# Side-chain swaps in a nanobody against a DUF1090 protein

The starting design is a 121-residue nanobody, modelled against a helical surface of a DUF1090 domain-containing protein from Gammaproteobacteria.

Target sequence: MKLRHSLLIFSSLLIPFTAVNADNLKGCAAKKQNIENQIQYAKQAGNTHRVQGLERALQKTNTYCNDESLNKDRLEKVSEKERKVQKRQQELNEAKSKNDSKKIEKKQKKLAEAKAELNEAKLELKR

Starting nanobody: QVQLQESGGGLVQPGGSLRLSCAASGRLSSFDSMSWFRQAPGKEREFVATAFPLTDFTFYADSVQGRFTVSRDNAKNTVYLQMNSLKPEDTAVYYCAILELRRRTVTVKYWGQGTQVTVSS

The two are predicted to dock like this:
Amino acid sequence: MKLRHSLLIFSSLLIPFTAVNADNLKGCAAKKQNIENQIQYAKQAGNTHRVQGLERALQKTNTYCNDESLNKDRLEKVSEKERKVQKRQQELNEAKSKNDSKKIEKKQKKLAEAKAELNEAKLELKR
Amino acid sequence: QVQLQESGGGLVQPGGSLRLSCAASGRLSSFDSMSWFRQAPGKEREFVATAFPLTDFTFYADSVQGRFTVSRDNAKNTVYLQMNSLKPEDTAVYYCAILELRRRTVTVKYWGQGTQVTVSS
Repeated sequence: MKLRHSLLIFSSLLIPFTAVNADNLKGCAAKKQNIENQIQYAKQAGNTHRVQGLERALQKTNTYCNDESLNKDRLEKVSEKERKVQKRQQELNEAKSKNDSKKIEKKQKKLAEAKAELNEAKLELKR
Repeated sequence: QVQLQESGGGLVQPGGSLRLSCAASGRLSSFDSMSWFRQAPGKEREFVATAFPLTDFTFYADSVQGRFTVSRDNAKNTVYLQMNSLKPEDTAVYYCAILELRRRTVTVKYWGQGTQVTVSS
């Protein structure tokens, strides 16, 4: 929708500031920088309500964002998805050993889904 | 009980390379990543790199990304750290560690003794 092209879902992916390498900022530092950039834009637009909301978000991030905790959760998620892929591979191997073509197709689909979940978790760990 | 034996540390000039090895004696599980940490003088111990247990996936601290490569040989129960383009800032005691990646916990299960890496002119 044209009126709603500014939905919040794009705020973390917008790179009008990409002259500064966003790749140098990760985790809590990247989150803080994103909020600070949005404050600057909202101030330039005279949007006082948005500035106040963003300042509260920045204060919460300064207080509660913890890079150590964030990394641990993401590391565990990757490990969990690796184990799921291994399980789906074992199920596929079992279906193949029984030569059950219907189950083989089903297990191939489940394995592909698990691999996609693992890839998503790996990308999230690197953000 | 798992014991970790590091080797390969030493003195090297800036821009040089070293390869660290760490052999684990004993059994590791599919929850155990083989990892490297380091501690520079006057600083807290920090994460460097880890090799995940079930795939060839690796993860690095930002400060070493692109210069260091971690790899794992499951047949030898050994993790390696190839360190290239070394800088004086890389000077530290390097520790091999086993990170246990279980649901709701990520903890260091075992520490190695450490090996000194010194990068100076």

The nanobody's CDR2 loop lays Phe52, Leu54, Thr55, Phe57 and Phe59 across target Leu75, Val78, Glu82, Arg83, Gln86, Lys122, Leu125 and Lys126. In CDR1, Phe31 meets target Arg83. In CDR3, Val106 touches target Lys72, and Leu101 makes backbone hydrogen bonds with target Ser79 and Arg83. Numbering runs sequentially along each chain and follows no antibody scheme.

Every structure and outcome here is computed, not measured. Each variant is made from the best design so far, called the working design, and compared with it.

1. Would the p.Leu101Ala variant be predicted to bind less well than the starting design? Result: Yes, less well. In CDR3, Leu101 rests against target Ser79 besides making its backbone bonds, and with alanine no reliable placement emerges. Alanine has the same backbone, so the leucine side chain probably matters.

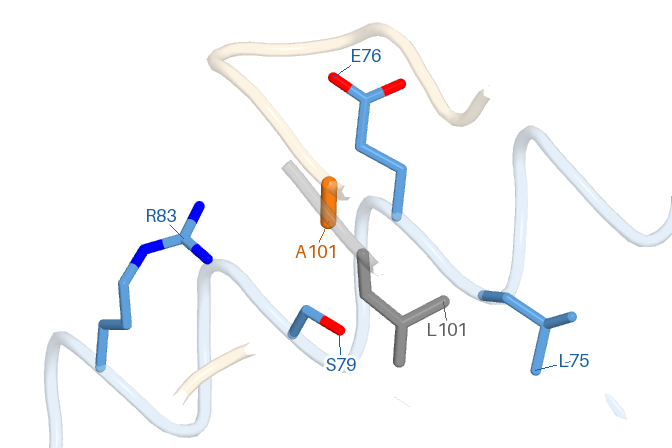
The p.Leu101Ala swap, with the old side chain gray, the new one orange, and target Leu75, Glu76, Ser79 and Arg83 blue. These views use one predicted model apiece and draw its polar contacts as dashes; the description keeps to bonds found in a majority of the models.

2. How is predicted binding affected by p.Val106Ala? Result: Positively, by a large margin. This CDR3 position still touches target Lys72, but the nanobody shifts. Its Ser30 now meets target Arg83, Phe52 reaches target Ser79, and Leu54 gains a backbone hydrogen bond with target Glu82. The smaller side chain may let the other loops settle more closely. This variant becomes the working design.

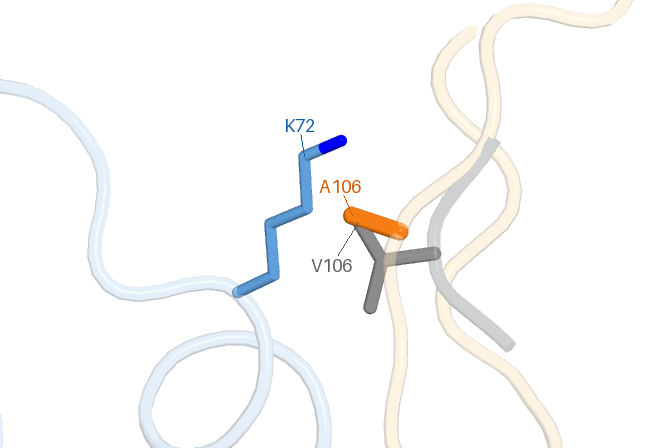
The p.Val106Ala swap beside target Lys72, with the old binder laid onto the new pose.

3. Should you expect p.Thr105Ser to boost binding? Result: No, expect about the same. Threonine and serine alike only graze target Lys72 and Glu76 from CDR3, so threonine's extra methyl group seems to contribute little. Thr105 stays.

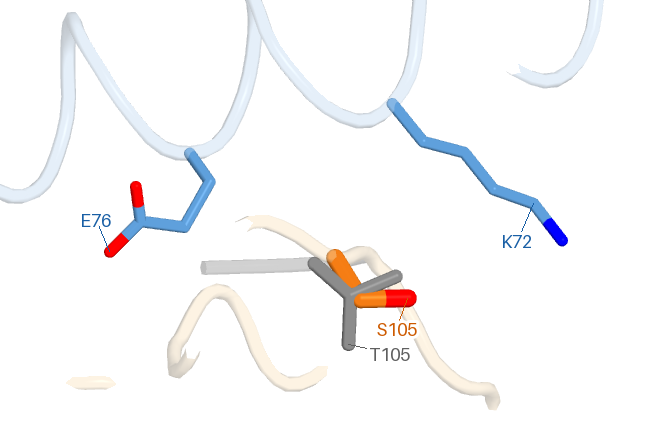
The p.Thr105Ser swap near target Lys72 and Glu76.

4. Is p.Leu101Gly a swap you would regret ordering? Result: Probably; predicted binding gets far worse. In the working design, Leu101 lies against target Leu75, Glu76 and Ser79, whereas the glycine variant has no dependable docking position. Losing the side chain likely removes nonpolar contact and loosens CDR3.

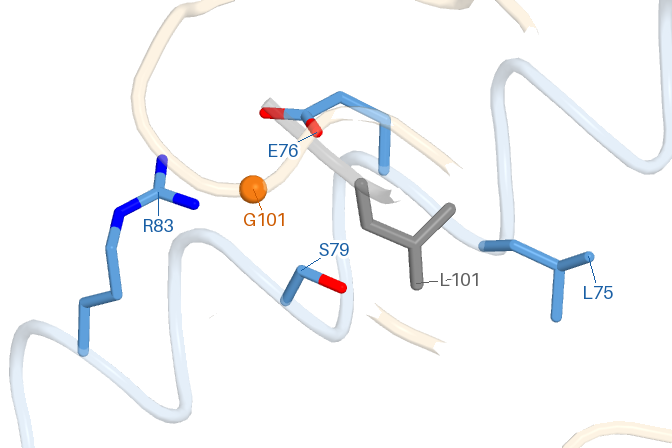
The p.Leu101Gly swap with target Leu75, Glu76, Ser79 and Arg83.

5. Does p.Phe59Met leave the target more firmly bound in the model? Result: No, less firmly. Phe59 in CDR2 covers target Leu75 and Leu125, while Met59 ends up against target Tyr41 in a different pose. A flexible methionine may suit those leucines less well than a broad, rigid ring does.

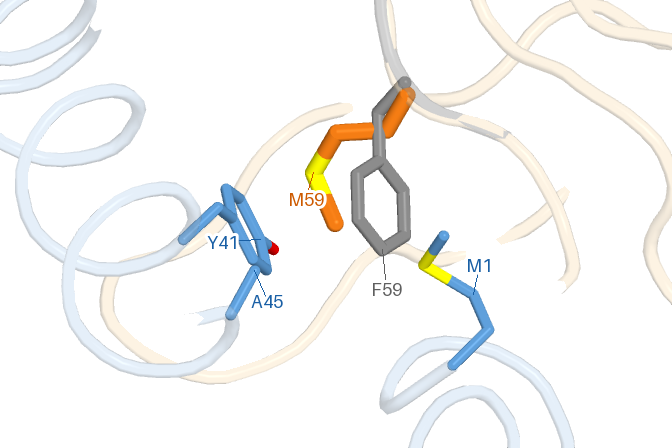
The p.Phe59Met swap with target Met1, Tyr41 and Ala45, the old binder laid onto the new pose.

6. Could p.Phe57Gly give the nanobody a tighter predicted hold? Result: No, a much looser one. Phe57 in CDR2 spans target Val78, Lys122, Leu125 and Lys126, and without it the model finds no convincing arrangement. The ring plausibly buries both the hydrophobic residues and the carbon stems of the lysines, which glycine cannot do.

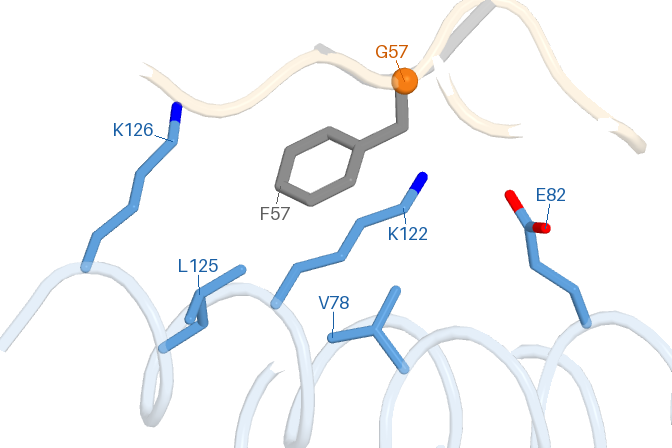
The p.Phe57Gly variant laid onto the earlier pose, with target Val78, Glu82, Lys122, Leu125 and Lys126.

7. Would the p.Thr55Glu variant be expected to bind less well than the working design? Result: Yes, far less well. Thr55 in CDR2 sits against target Glu82 and hydrogen-bonds to it. The variant cannot be placed reliably, probably because glutamate replaces a hydrogen-bond donor with a longer, negative side chain facing another negative charge.

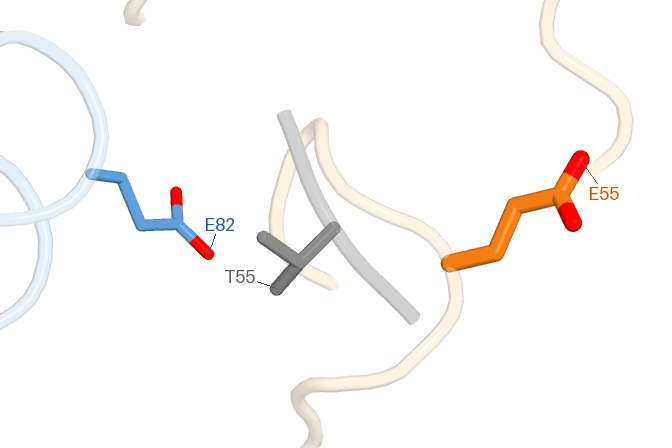
The p.Thr55Glu variant laid onto the earlier pose, beside target Glu82.

8. How does p.Ser33Asn affect predicted binding? Result: Positively. Neither residue at this CDR1 position keeps steady contact with the target, but nearby Ser30 gains a backbone hydrogen bond with target Arg83. Asparagine may therefore act indirectly, by adjusting the loop's shape. The swap joins Ala106 in the working design.

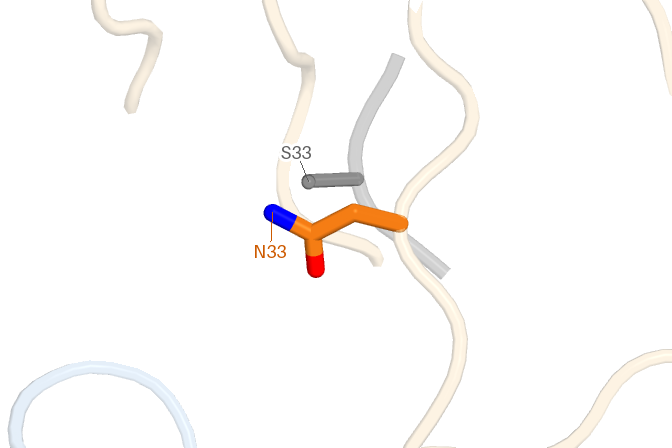
The p.Ser33Asn swap, with no target residue close enough to draw.

9. Should you expect a boost in binding from p.Arg102Gly? Result: No, expect a steep decline. Arg102 in CDR3 only brushes target Glu76. Gly102 makes a backbone hydrogen bond with it, and binder Ala106 adds backbone bonds with target Lys72 and Glu76. However, binder Ser30 loses its contact and bond with target Arg83, and binder Arg104 loses its salt bridge with target Asp73. Glycine may let the loop rearrange at a cost the new bonds do not repay.

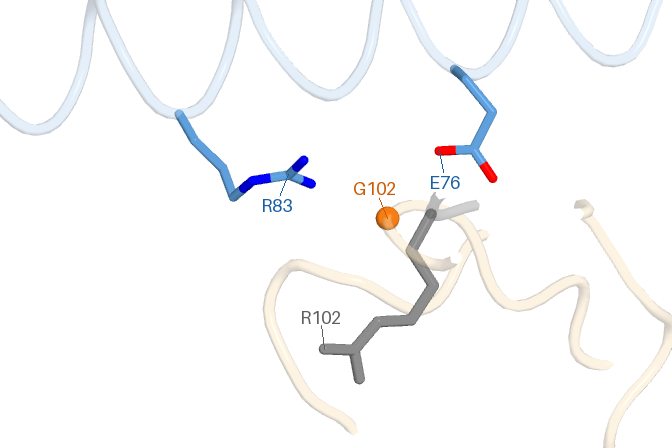
The p.Arg102Gly swap with target Glu76 and Arg83, the old binder laid onto the new pose.

10. Would you regret ordering p.Arg103Gly? Result: Probably; computed binding is much worse. Both residues at this CDR3 position skim target Glu76, so direct contacts do not explain the drop. The pose shifts, which might reflect a more flexible loop.

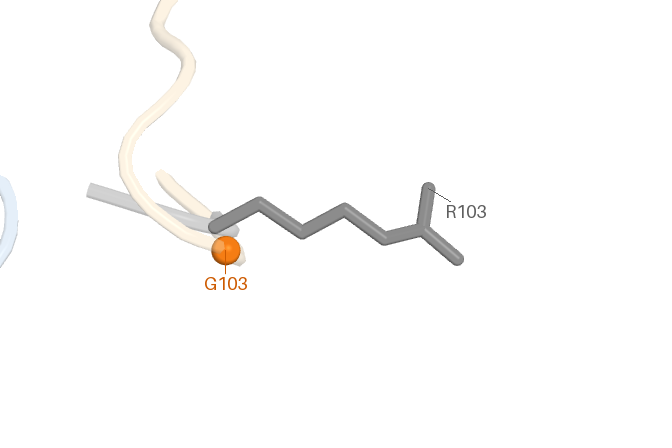
The p.Arg103Gly swap, with the old binder laid onto the new pose and no target residue near enough to draw.

11. With Asn33 and Ala106 in place, does p.Leu101Ala leave the target more firmly bound in the model? Result: No, far less firmly. Leu101 fits against target Leu75, Glu76 and Ser79, and the alanine variant again lacks a trustworthy pose. Together with the glycine variant, this suggests that the position needs a side chain with some reach.

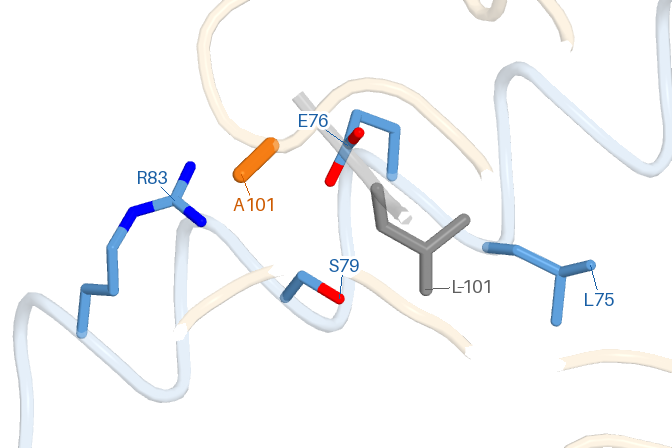
The p.Leu101Ala swap among target Leu75, Glu76, Ser79 and Arg83.

12. Could p.Phe57Asn tighten the predicted hold on the target? Result: No, it loosens it greatly. The phenylalanine lies across target Val78, Lys122, Leu125 and Lys126, while asparagine leaves the nanobody's placement uncertain. A short polar amide appears to be no substitute for a large nonpolar face.

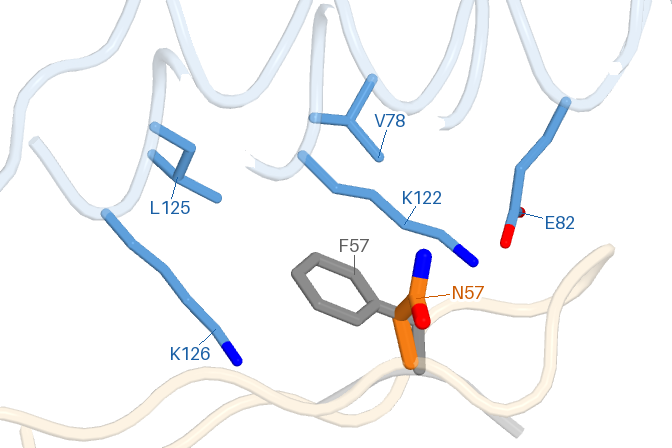
The p.Phe57Asn variant laid onto the earlier pose, with target Val78, Glu82, Lys122, Leu125 and Lys126.

13. Would the p.Phe52Met variant be predicted to bind less well than the working design? Result: Yes, much less well. Phe52 in CDR2 nestles among target Leu75, Val78, Ser79 and Glu82, and methionine yields no clear binding position. Since methionine is also nonpolar, the ring's shape and rigidity probably count.

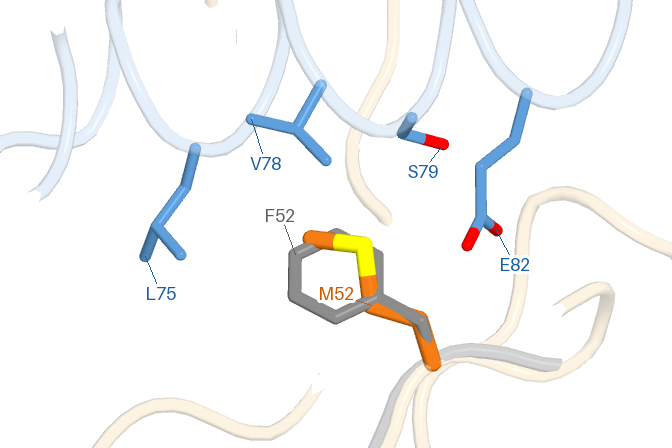
The p.Phe52Met variant laid onto the earlier pose, with target Leu75, Val78, Ser79 and Glu82.

14. How is modelled binding affected by p.Arg104Gly? Result: It isn't, really. Arg104 in CDR3 forms a salt bridge with target Asp73 but also sits near the positive target Lys77. Glycine makes only faint contact with target Lys72, Asp73 and Glu76. Losing an attraction and a repulsion together may roughly cancel out. Arg104 stays.

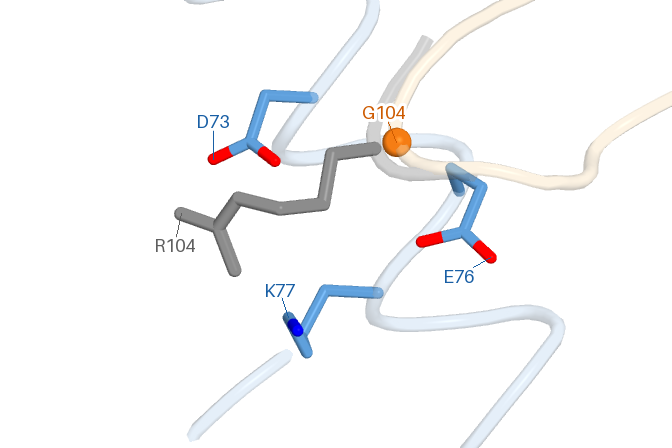
The p.Arg104Gly swap with target Asp73, Glu76 and Lys77.

15. Should you expect p.Phe57Leu to boost binding? Result: No, expect a large decline. Leucine keeps target Lys122 and picks up Leu118, but gives up Val78, Leu125 and Lys126. As the pose shifts, binder Phe59 reaches target Lys126, Phe52 leaves target Leu75, and Arg104 loses its salt bridge with target Asp73. Even a hydrophobic replacement seems unable to seat the loop as the ring does.

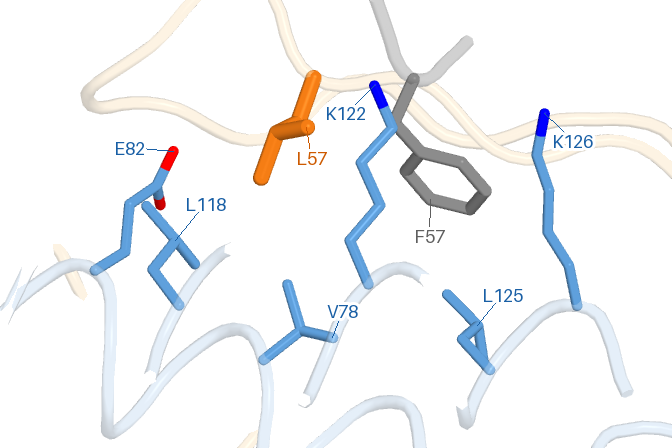
The p.Phe57Leu swap with target Val78, Glu82, Leu118, Lys122, Leu125 and Lys126.

16. Is p.Thr105Ser an order you would regret, now that Asn33 is present? Result: Not really; predicted binding is about unchanged. Either side chain again sits at the fringe of target Lys72 and Glu76, where so small a difference apparently matters little. The working design keeps threonine.

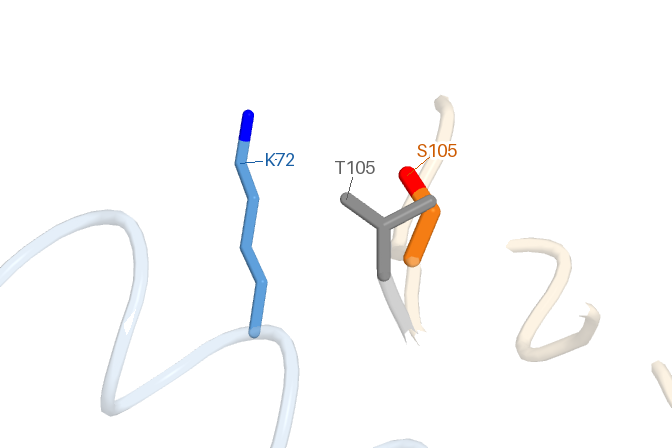
The p.Thr105Ser swap near target Lys72.

17. Does p.Ser30Thr leave the target more firmly bound in the model? Result: No, about as firmly. Both residues lean on target Arg83 from CDR1 and make a backbone hydrogen bond with it. The added methyl group seems to be tolerated without helping, and Ser30 stays.

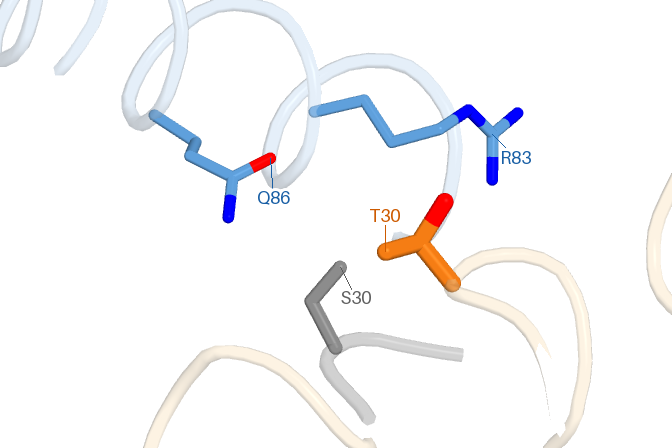
The p.Ser30Thr swap with target Arg83 and Gln86.

The best design overall carries p.Ser33Asn and p.Val106Ala. It is predicted to bind far better than the starting design, although confidence in its modelled interface is only moderate.

Final nanobody: QVQLQESGGGLVQPGGSLRLSCAASGRLSSFDNMSWFRQAPGKEREFVATAFPLTDFTFYADSVQGRFTVSRDNAKNTVYLQMNSLKPEDTAVYYCAILELRRRTATVKYWGQGTQVTVSS

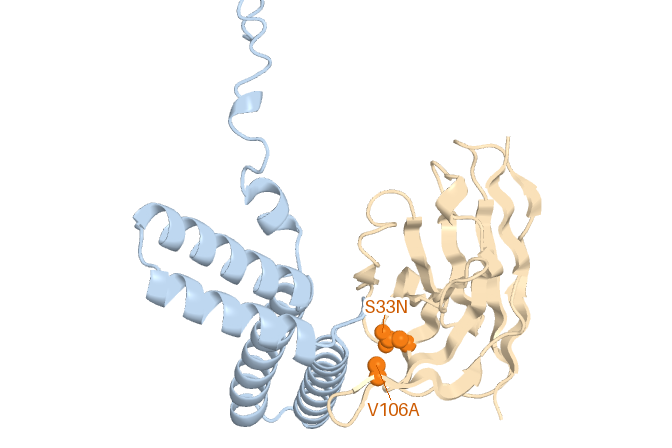
The whole final complex, with the target pale blue, the binder pale orange and the side chains that differ from the start as orange spheres.

For this target, the predictions favor aromatic CDR2 side chains over the patch formed by target Leu75, Val78 and Leu125. Phenylalanine at binder positions 52, 57 and 59 beats every replacement tried. They also favor leucine at binder position 101, against target Leu75, Glu76 and Ser79, and a small hydrogen-bond donor, threonine, at binder position 55, facing target Glu82. Binder Phe31 and Leu54 add contact around target Arg83, though neither is tested by a swap.

Around that core, the predictions prefer the smaller alanine at binder position 106 and asparagine at 33, both perhaps for how they seat other residues. They tolerate serine or threonine at 30 and 105, and glycine at 104. They argue against replacing the CDR2 rings, shortening Leu101, putting a negative charge opposite target Glu82, or placing glycine at binder positions 102 and 103, even though the arginines there make little direct contact.